The target is glutamate 5-kinase from Halomonas, and the sequence used here may be just one domain of it. Its site combines a largely hydrophobic helical surface edged with lysines, a loop with exposed polar groups, and several neighbouring strands.

Target sequence: MGYISDKINAKLPRAFDGKLADAVHAFRFTRVEGGDIDPVTGIPTGSSVTINVTGRGPFGSYRASETDGTNILITDTRLTAVQAEVVDQDGLPIAPIVGDVITSEGVSYDVVNVSNTAGATWTLQLRNS

Starting design, a 63-residue minibinder: DPIDEFLDEMAEILREDGYDADEFKRMYHENVAELAGNPGQELSDSERLSIMLDPLSVMLARQ

Predicted starting complex, target first:
Amino acid sequence: MGYISDKINAKLPRAFDGKLADAVHAFRFTRVEGGDIDPVTGIPTGSSVTINVTGRGPFGSYRASETDGTNILITDTRLTAVQAEVVDQDGLPIAPIVGDVITSEGVSYDVVNVSNTAGATWTLQLRNS
Amino acid sequence: DPIDEFLDEMAEILREDGYDADEFKRMYHENVAELAGNPGQELSDSERLSIMLDPLSVMLARQ
């Protein structure tokens, strides 16, 4: 089941380090977990943790045939990343989720969709906020 | 061209695992042609790599 994903996980990072380096861009996002407020008591339900996540990948456009003006906009950006490279400061793999805010080269994007391909890559649909 | 070289490398990885590598390359070229269909439109290496990884996802989803 994971044989093709193992090959992808090995090949993409090497290509990103080498001959494809100019085609990929670093990105990051920060997520705060915990610290939710108990609606009955008004106090935090636990410790708050800041998770700082980094990754890299190509940023690209959607084709016109993929867009519909409502779910996928022509101005949306597609970002593809190797799952094993999307990690926090401790190297723990972190799955991006809808609502994360991706920052790359001074531009911020809302994540509006996340797709998993064979456990090897994330495909993020990004929208300028 | 490093993008074309990587296209060939990825196609071979797919072929080794039983995927239709020729279909993968055809989908890539069709997607590039769609994006480049307007006169004067250019595709950066980031755009070309992004387009290449889309048919990869489609192919893997079929298995």

The binder's first helix lies along the target from Ile4 to Leu20, and its second meets target Arg63. The third runs from target Ala23 and the Pro58–Ser61 loop across to Thr117.

All structures and outcomes here are computed predictions, with no experimental confirmation. Each variant is made from, and compared with, the best design so far, called the baseline.

## Variant 1: F6Y/E47K

F6Y/E47K comes out far behind the starting design in the prediction. In the binder's first helix, Tyr6 keeps the phenylalanine's contacts with target Leu12, Ala15 and Leu20 but loses Lys19. In the third, Glu47 hydrogen-bonds to the backbone and side chain of target Ser61, whereas Lys47 only grazes that loop. Lysine cannot accept those bonds, a plausible cost, though a new hydroxyl beside the target's leucines may also hurt.

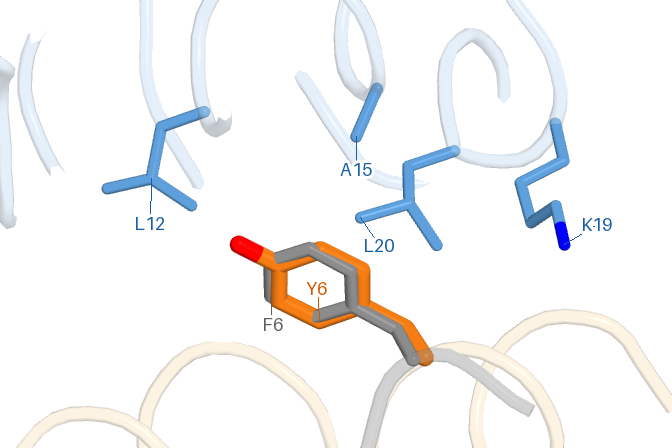
F6Y beside target Leu12, Ala15, Lys19 and Leu20, with the old side chain gray, the new one orange and target residues blue. Here and below, any dashes link polar atoms that lie close in one sampled model; the text goes by what most predictions agree on, which may be fewer bonds.

## Variant 2: E9K/N31E/L49M

E9K/N31E/L49M ranks lower than the baseline. Binder Glu31 trades a hydrogen bond to target Arg63 for a salt bridge, and Met49 adds target Phe16 to the leucine's contacts. Against that, Lys9 loses the salt bridge to target Lys19. Reversing a charge beside a lysine-rich helix may outweigh the gains, but the three effects cannot be separated.

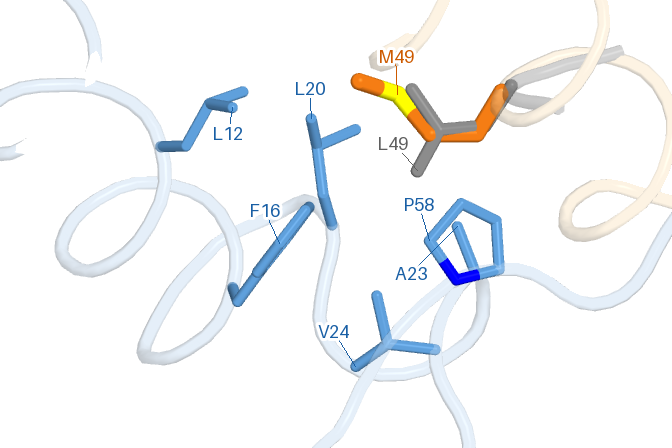
L49M among target Phe16, Leu20, Ala23 and Pro58.

## Variant 3: E34N/S46Y

E34N/S46Y is predicted to impair binding greatly. Binder Glu34 pairs with target Arg63 and hydrogen-bonds to Ser65, while the shorter Asn34 just brushes Ser65. Binder Ser46 bonds to the backbone of target Ala23 and Phe59; Tyr46 instead reaches Pro58, Arg78 and Thr80, and the whole binder sits differently. The ring probably does not fit where the serine does.

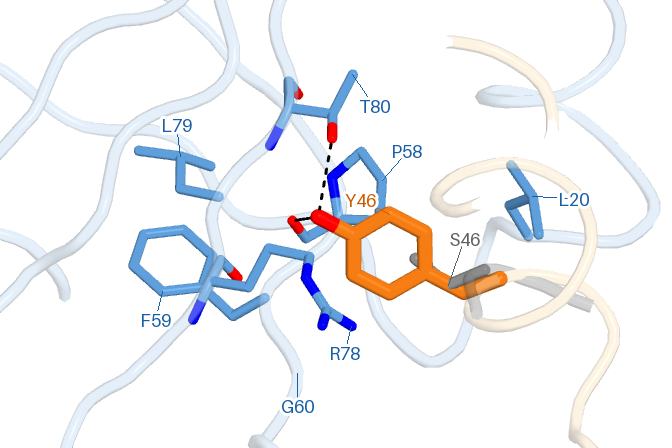
S46Y near target Pro58, Phe59, Arg78 and Thr80, with the old binder laid onto the new pose.

## Variant 4: P2D/E34R/E47T

P2D/E34R/E47T ranks far lower. The prediction cannot place this binder reliably, so there are no new contacts to interpret. In the baseline, the replaced residues meet target Lys19, Arg63 and Ser61, respectively. Repulsion between binder Arg34 and target Arg63, or a threonine too short to reach Ser61, are reasonable guesses.

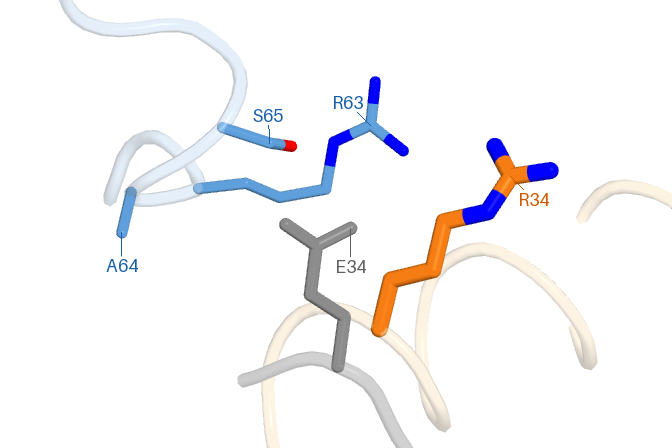
E34R with target Arg63, Ala64 and Ser65.

## Variant 5: E5K/E34W/S50N

With E5K/E34W/S50N, the design falls far behind in the prediction. Binder Lys5 loses the salt bridge to target Lys19, and Trp34 rests against target Ser65 without the glutamate's polar bonds. Asn50 adds hydrogen bonds to target Pro58 and Arg78, yet the first helix loses bonds to target Ile4 and Lys7. A local gain seems unable to repay losses spread across the interface.

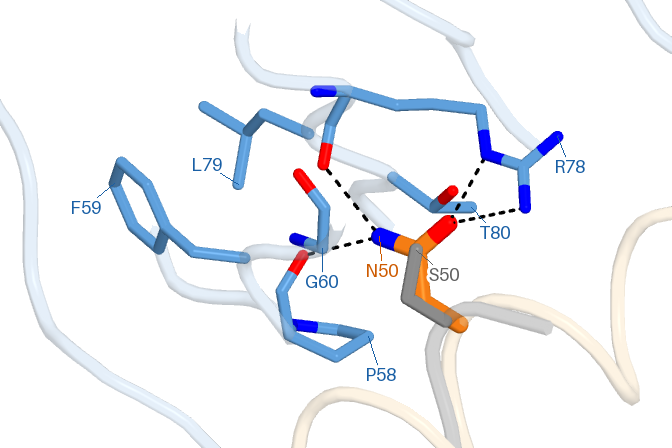
S50N beside target Pro58, Gly60 and Arg78.

## Variant 6: L49E/S57Q

L49E/S57Q ranks far below the baseline. Binder Gln57 exchanges the serine's hydrogen bond to target Thr117 for bonds to Thr121 and Thr123. Binder Leu49 nestles among target Leu20, Ala23 and Pro58, and Glu49 lies against Phe16, Leu20 and Pro58. The likely problem is a carboxylate shedding water to enter a hydrophobic patch with no charged partner.

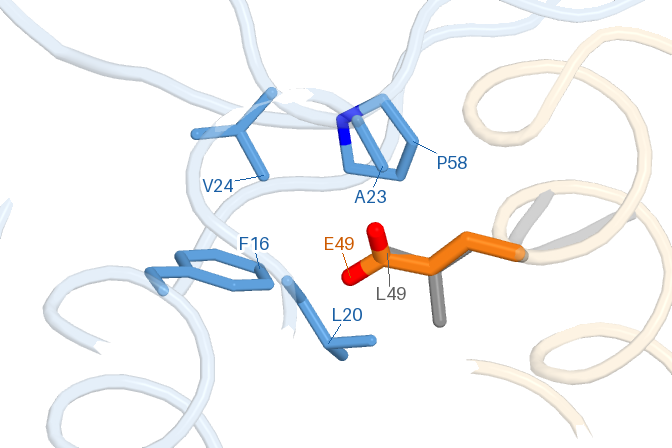
L49E among target Phe16, Leu20, Ala23 and Pro58.

## Variant 7: E16G/E47K

E16G/E47K is predicted to impair binding. Binder Gly16 gives up the salt bridge to target Lys7, and glycine also tends to destabilize helices. Lys47 again loses the bonds to target Ser61, while neighbouring Ser46 swaps its bond to target Phe59 for one to His25. The same shift occurs in variant 1, suggesting that E47K disturbs its neighbour too.

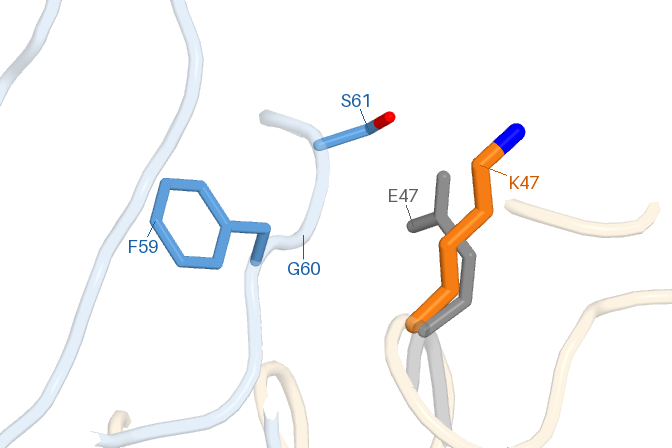
E47K beside target Phe59, Gly60 and Ser61.

## Variant 8: L35W/L53S

L35W/L53S comes out behind in the prediction. Binder Trp35 spreads over target Ser61, Tyr62 and Arg63, where leucine meets only Arg63, but Glu34 loses its bond to the backbone of target Ser65. Ser53 keeps the leucine's contact with target Thr80 and loses Pro58. Either crowding at the loop or less hydrophobic cover over the proline could be responsible.

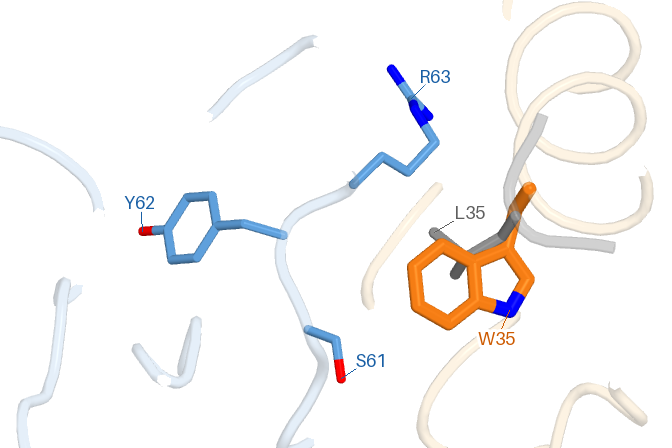
L35W against target Ser61, Tyr62 and Arg63.

## Variant 9: E34I/S46Y

E34I/S46Y ranks far lower. Binder Ile34 cannot make the glutamate's polar bonds to target Arg63 and Ser65, and Tyr46 again reaches target Arg78 and Thr80 in an altered pose. Seeing this with two different residues at position 34 points toward the tyrosine, although both variants also remove Glu34.

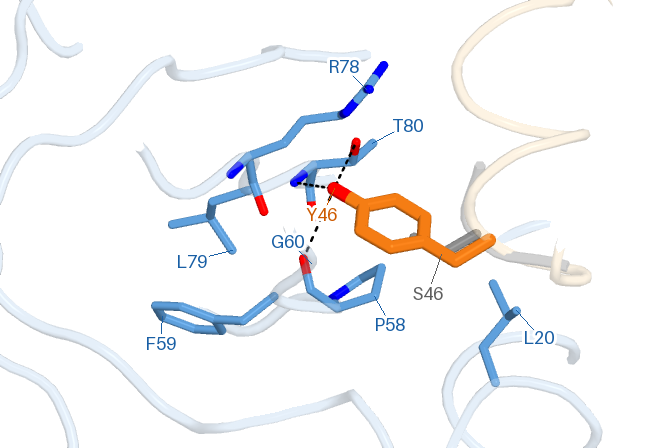
S46Y with target Pro58, Gly60, Arg78 and Thr80, the old binder superimposed on the new pose.

## Variant 10: E34Q/G37E

E34Q/G37E comes out ahead in the prediction, and both replacements enter the baseline. Binder Gln34 hydrogen-bonds to target Arg63, giving up the salt bridge and the bonds to Ser65. Nearby, binder Asn38 now lies against Arg63 and bonds to the backbone of target Ala64.

Glutamine may let this end of the second helix settle more favorably. Glu37 has no lasting contact with the target, but could help by replacing a flexible glycine within the helix.

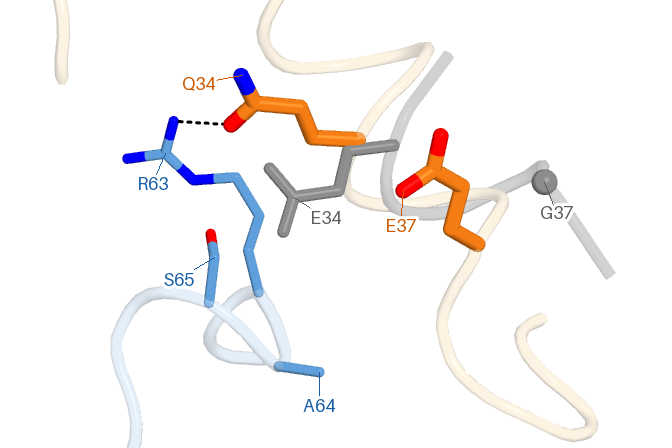
E34Q and G37E with target Arg63, Ala64 and Ser65.

## Variant 11: E9D/L35I/Q41D

E9D/L35I/Q41D ranks far below the new baseline. Binder Glu9 pairs with target Lys11 and Lys19 in that baseline, whereas Asp9 hardly reaches Lys19. Ile35 keeps target Arg63 but loses Ser61, and Asp41, in a binder loop, drops the glutamine's hydrogen bond to Ser61. Binder Asn38's new contacts vanish too. Two of these replacements look conservative, but reach and branching appear to matter here.

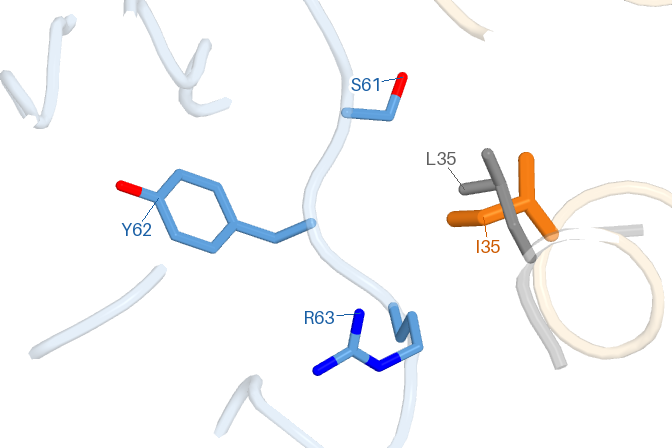
L35I beside target Ser61, Tyr62 and Arg63.

## Variant 12: D54N/S57R/L60I

D54N/S57R/L60I is predicted to improve binding, and all three third-helix replacements are carried forward. Binder Asp54 forms salt bridges with target Arg63 and Arg78 but also sits close to Glu66. Neutral Asn54 stays against Arg78 without either the bridges or that repulsion. Arg57 touches target Thr117 without the serine's hydrogen bond, and Ile60 keeps target Ile4 and Thr117 while losing Ile8.

Relief of the charge conflict is a plausible explanation, since the other contact changes show no obvious benefit, but no replacement is tested alone.

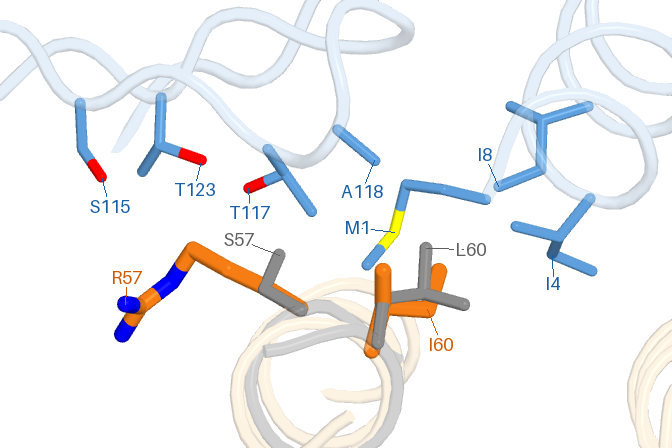
L60I and S57R near target Ile4, Ile8, Thr117 and Thr123.

## Variant 13: N31D/Q34E

N31D/Q34E ranks lower than the updated baseline. Both binder amides become acids, turning hydrogen bonds with target Arg63 into salt bridges, and Glu34 regains target Ser65. Meanwhile binder Asn38 loses its hold on Arg63 and on the backbone of target Tyr62 and Ala64. That neutral network may be worth more than extra charge pairs.

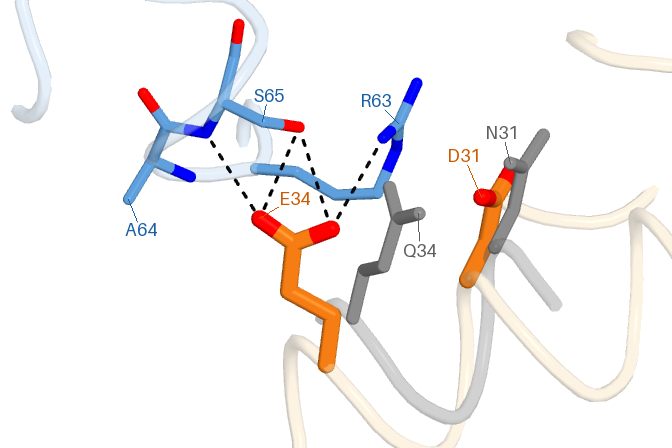
Q34E and N31D with target Arg63, Ala64 and Ser65.

## Variant 14: D17A/Q34E

The prediction puts D17A/Q34E behind the baseline. Binder Asp17 bonds to the backbone of target Ile4 and pairs with Lys7; Ala17 only touches target Tyr3, and binder Glu16 turns from Lys7 to Tyr3 as well. Glu34 resumes its original contacts, while Asn38 loses its bond to target Tyr62. From this variant alone, either region could explain the drop.

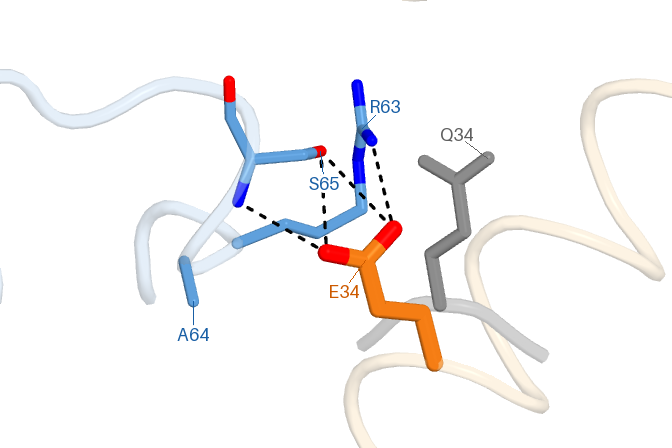
Q34E beside target Arg63, Ala64 and Ser65.

## Variant 15: Q34E/N38G/R57S

Q34E/N38G/R57S is predicted to impair binding. Binder Glu34 and Ser57 recover their hydrogen bonds to target Ser65 and Thr117, respectively. Gly38, however, loses all the asparagine's contacts with target Tyr62, Arg63 and Ala64, and binder Leu35 and Gln41 let go of target Ser61. A looser fit along this loop probably outweighs the restored bonds.

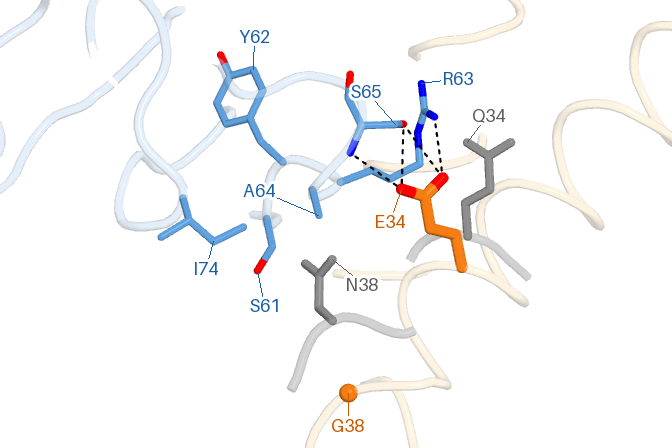
Q34E and N38G along target Ser61 to Ser65.

## Variant 16: L35A/E47Q

L35A/E47Q comes out far behind in the prediction. Binder Ala35 scarcely reaches target Arg63, where leucine covers both it and Ser61. Gln47 loses the glutamate's hydrogen bonds to Ser61 despite its similar length, suggesting that the carboxylate matters. Binder Gln34 gains a bond to target Ser65, but Asn31 and Asn38 lose contacts with the loop, so the disturbance extends beyond the replaced residues.

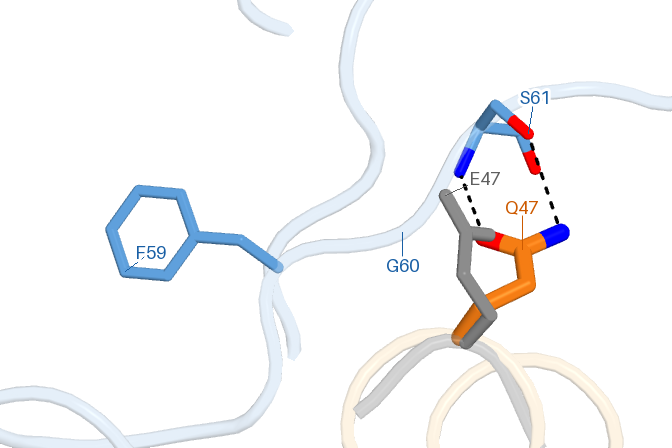
E47Q beside target Phe59, Gly60 and Ser61.

## Variant 17: D17A/D45N

D17A/D45N ranks about level with the baseline, and neither replacement is kept. Binder Ala17 and Glu16 again leave target Lys7 for Tyr3, and the bond to Ile4 is lost. Asn45 stays against target Ala23 and adds a hydrogen bond to Asp22. Unless that gain masks a loss, binder Asp17 is dispensable, which makes Q34E the likelier cause of the drop in variant 14.

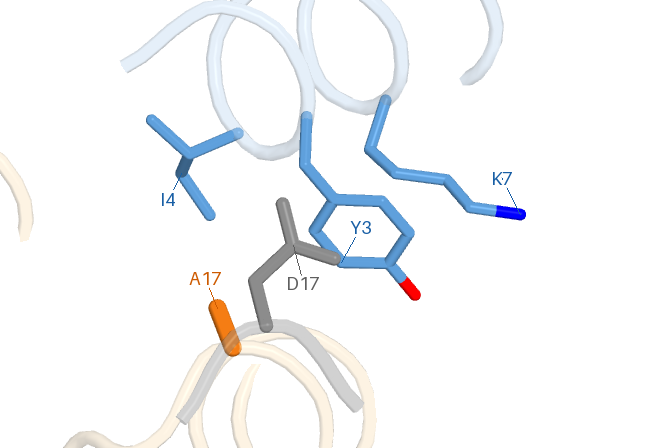
D17A with target Tyr3, Ile4 and Lys7.

## The final design and what the target favors

The best design is variant 12, carrying E34Q/G37E/D54N/S57R/L60I. It ranks far higher than the start, and its interface is predicted with confidence.

Final sequence: DPIDEFLDEMAEILREDGYDADEFKRMYHENVAQLAENPGQELSDSERLSIMLNPLRVMIARQ

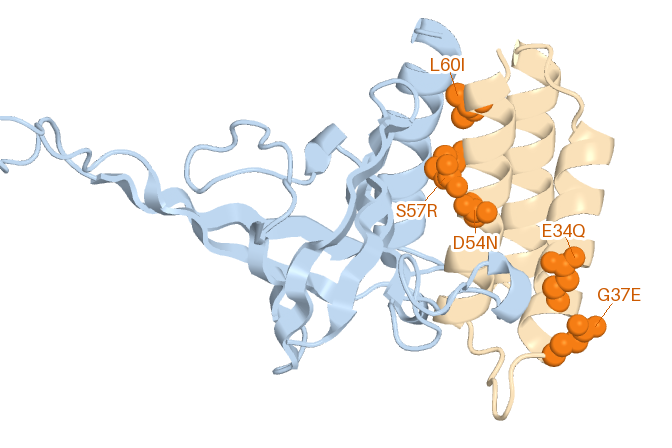
The final complex, with the target pale blue, the binder pale orange and side chains that differ from the start as orange spheres.

Because every variant combines replacements, preferences at single positions are inferences. The most consistent concern the target stretch from Pro58 to Ala64. There the predictions favor binder Glu47 to accept hydrogen bonds from target Ser61, a small Ser46 against the target backbone, and Leu35 over smaller, bulkier or beta-branched alternatives. Around target Arg63 they favor the binder's neutral amides Asn31, Gln34 and Asn38. Binder Asn54 fits the same theme between target Arg78 and Glu66.

Elsewhere, the favored design covers the target's nonpolar surface with binder Phe6, Leu49, Leu53, Leu56 and Ile60, and lays Arg57 against target Thr117. Its long acidic side chains at positions 5, 9 and 16 face target Lys19 and Lys7, while position 17 appears more forgiving.

The predictions argue against lysine in place of the binder's interface glutamates, a charge at position 49, a large ring at 46 and a return to glutamate at 34. They favor preserving the fit along the target loop over adding salt bridges to its arginine.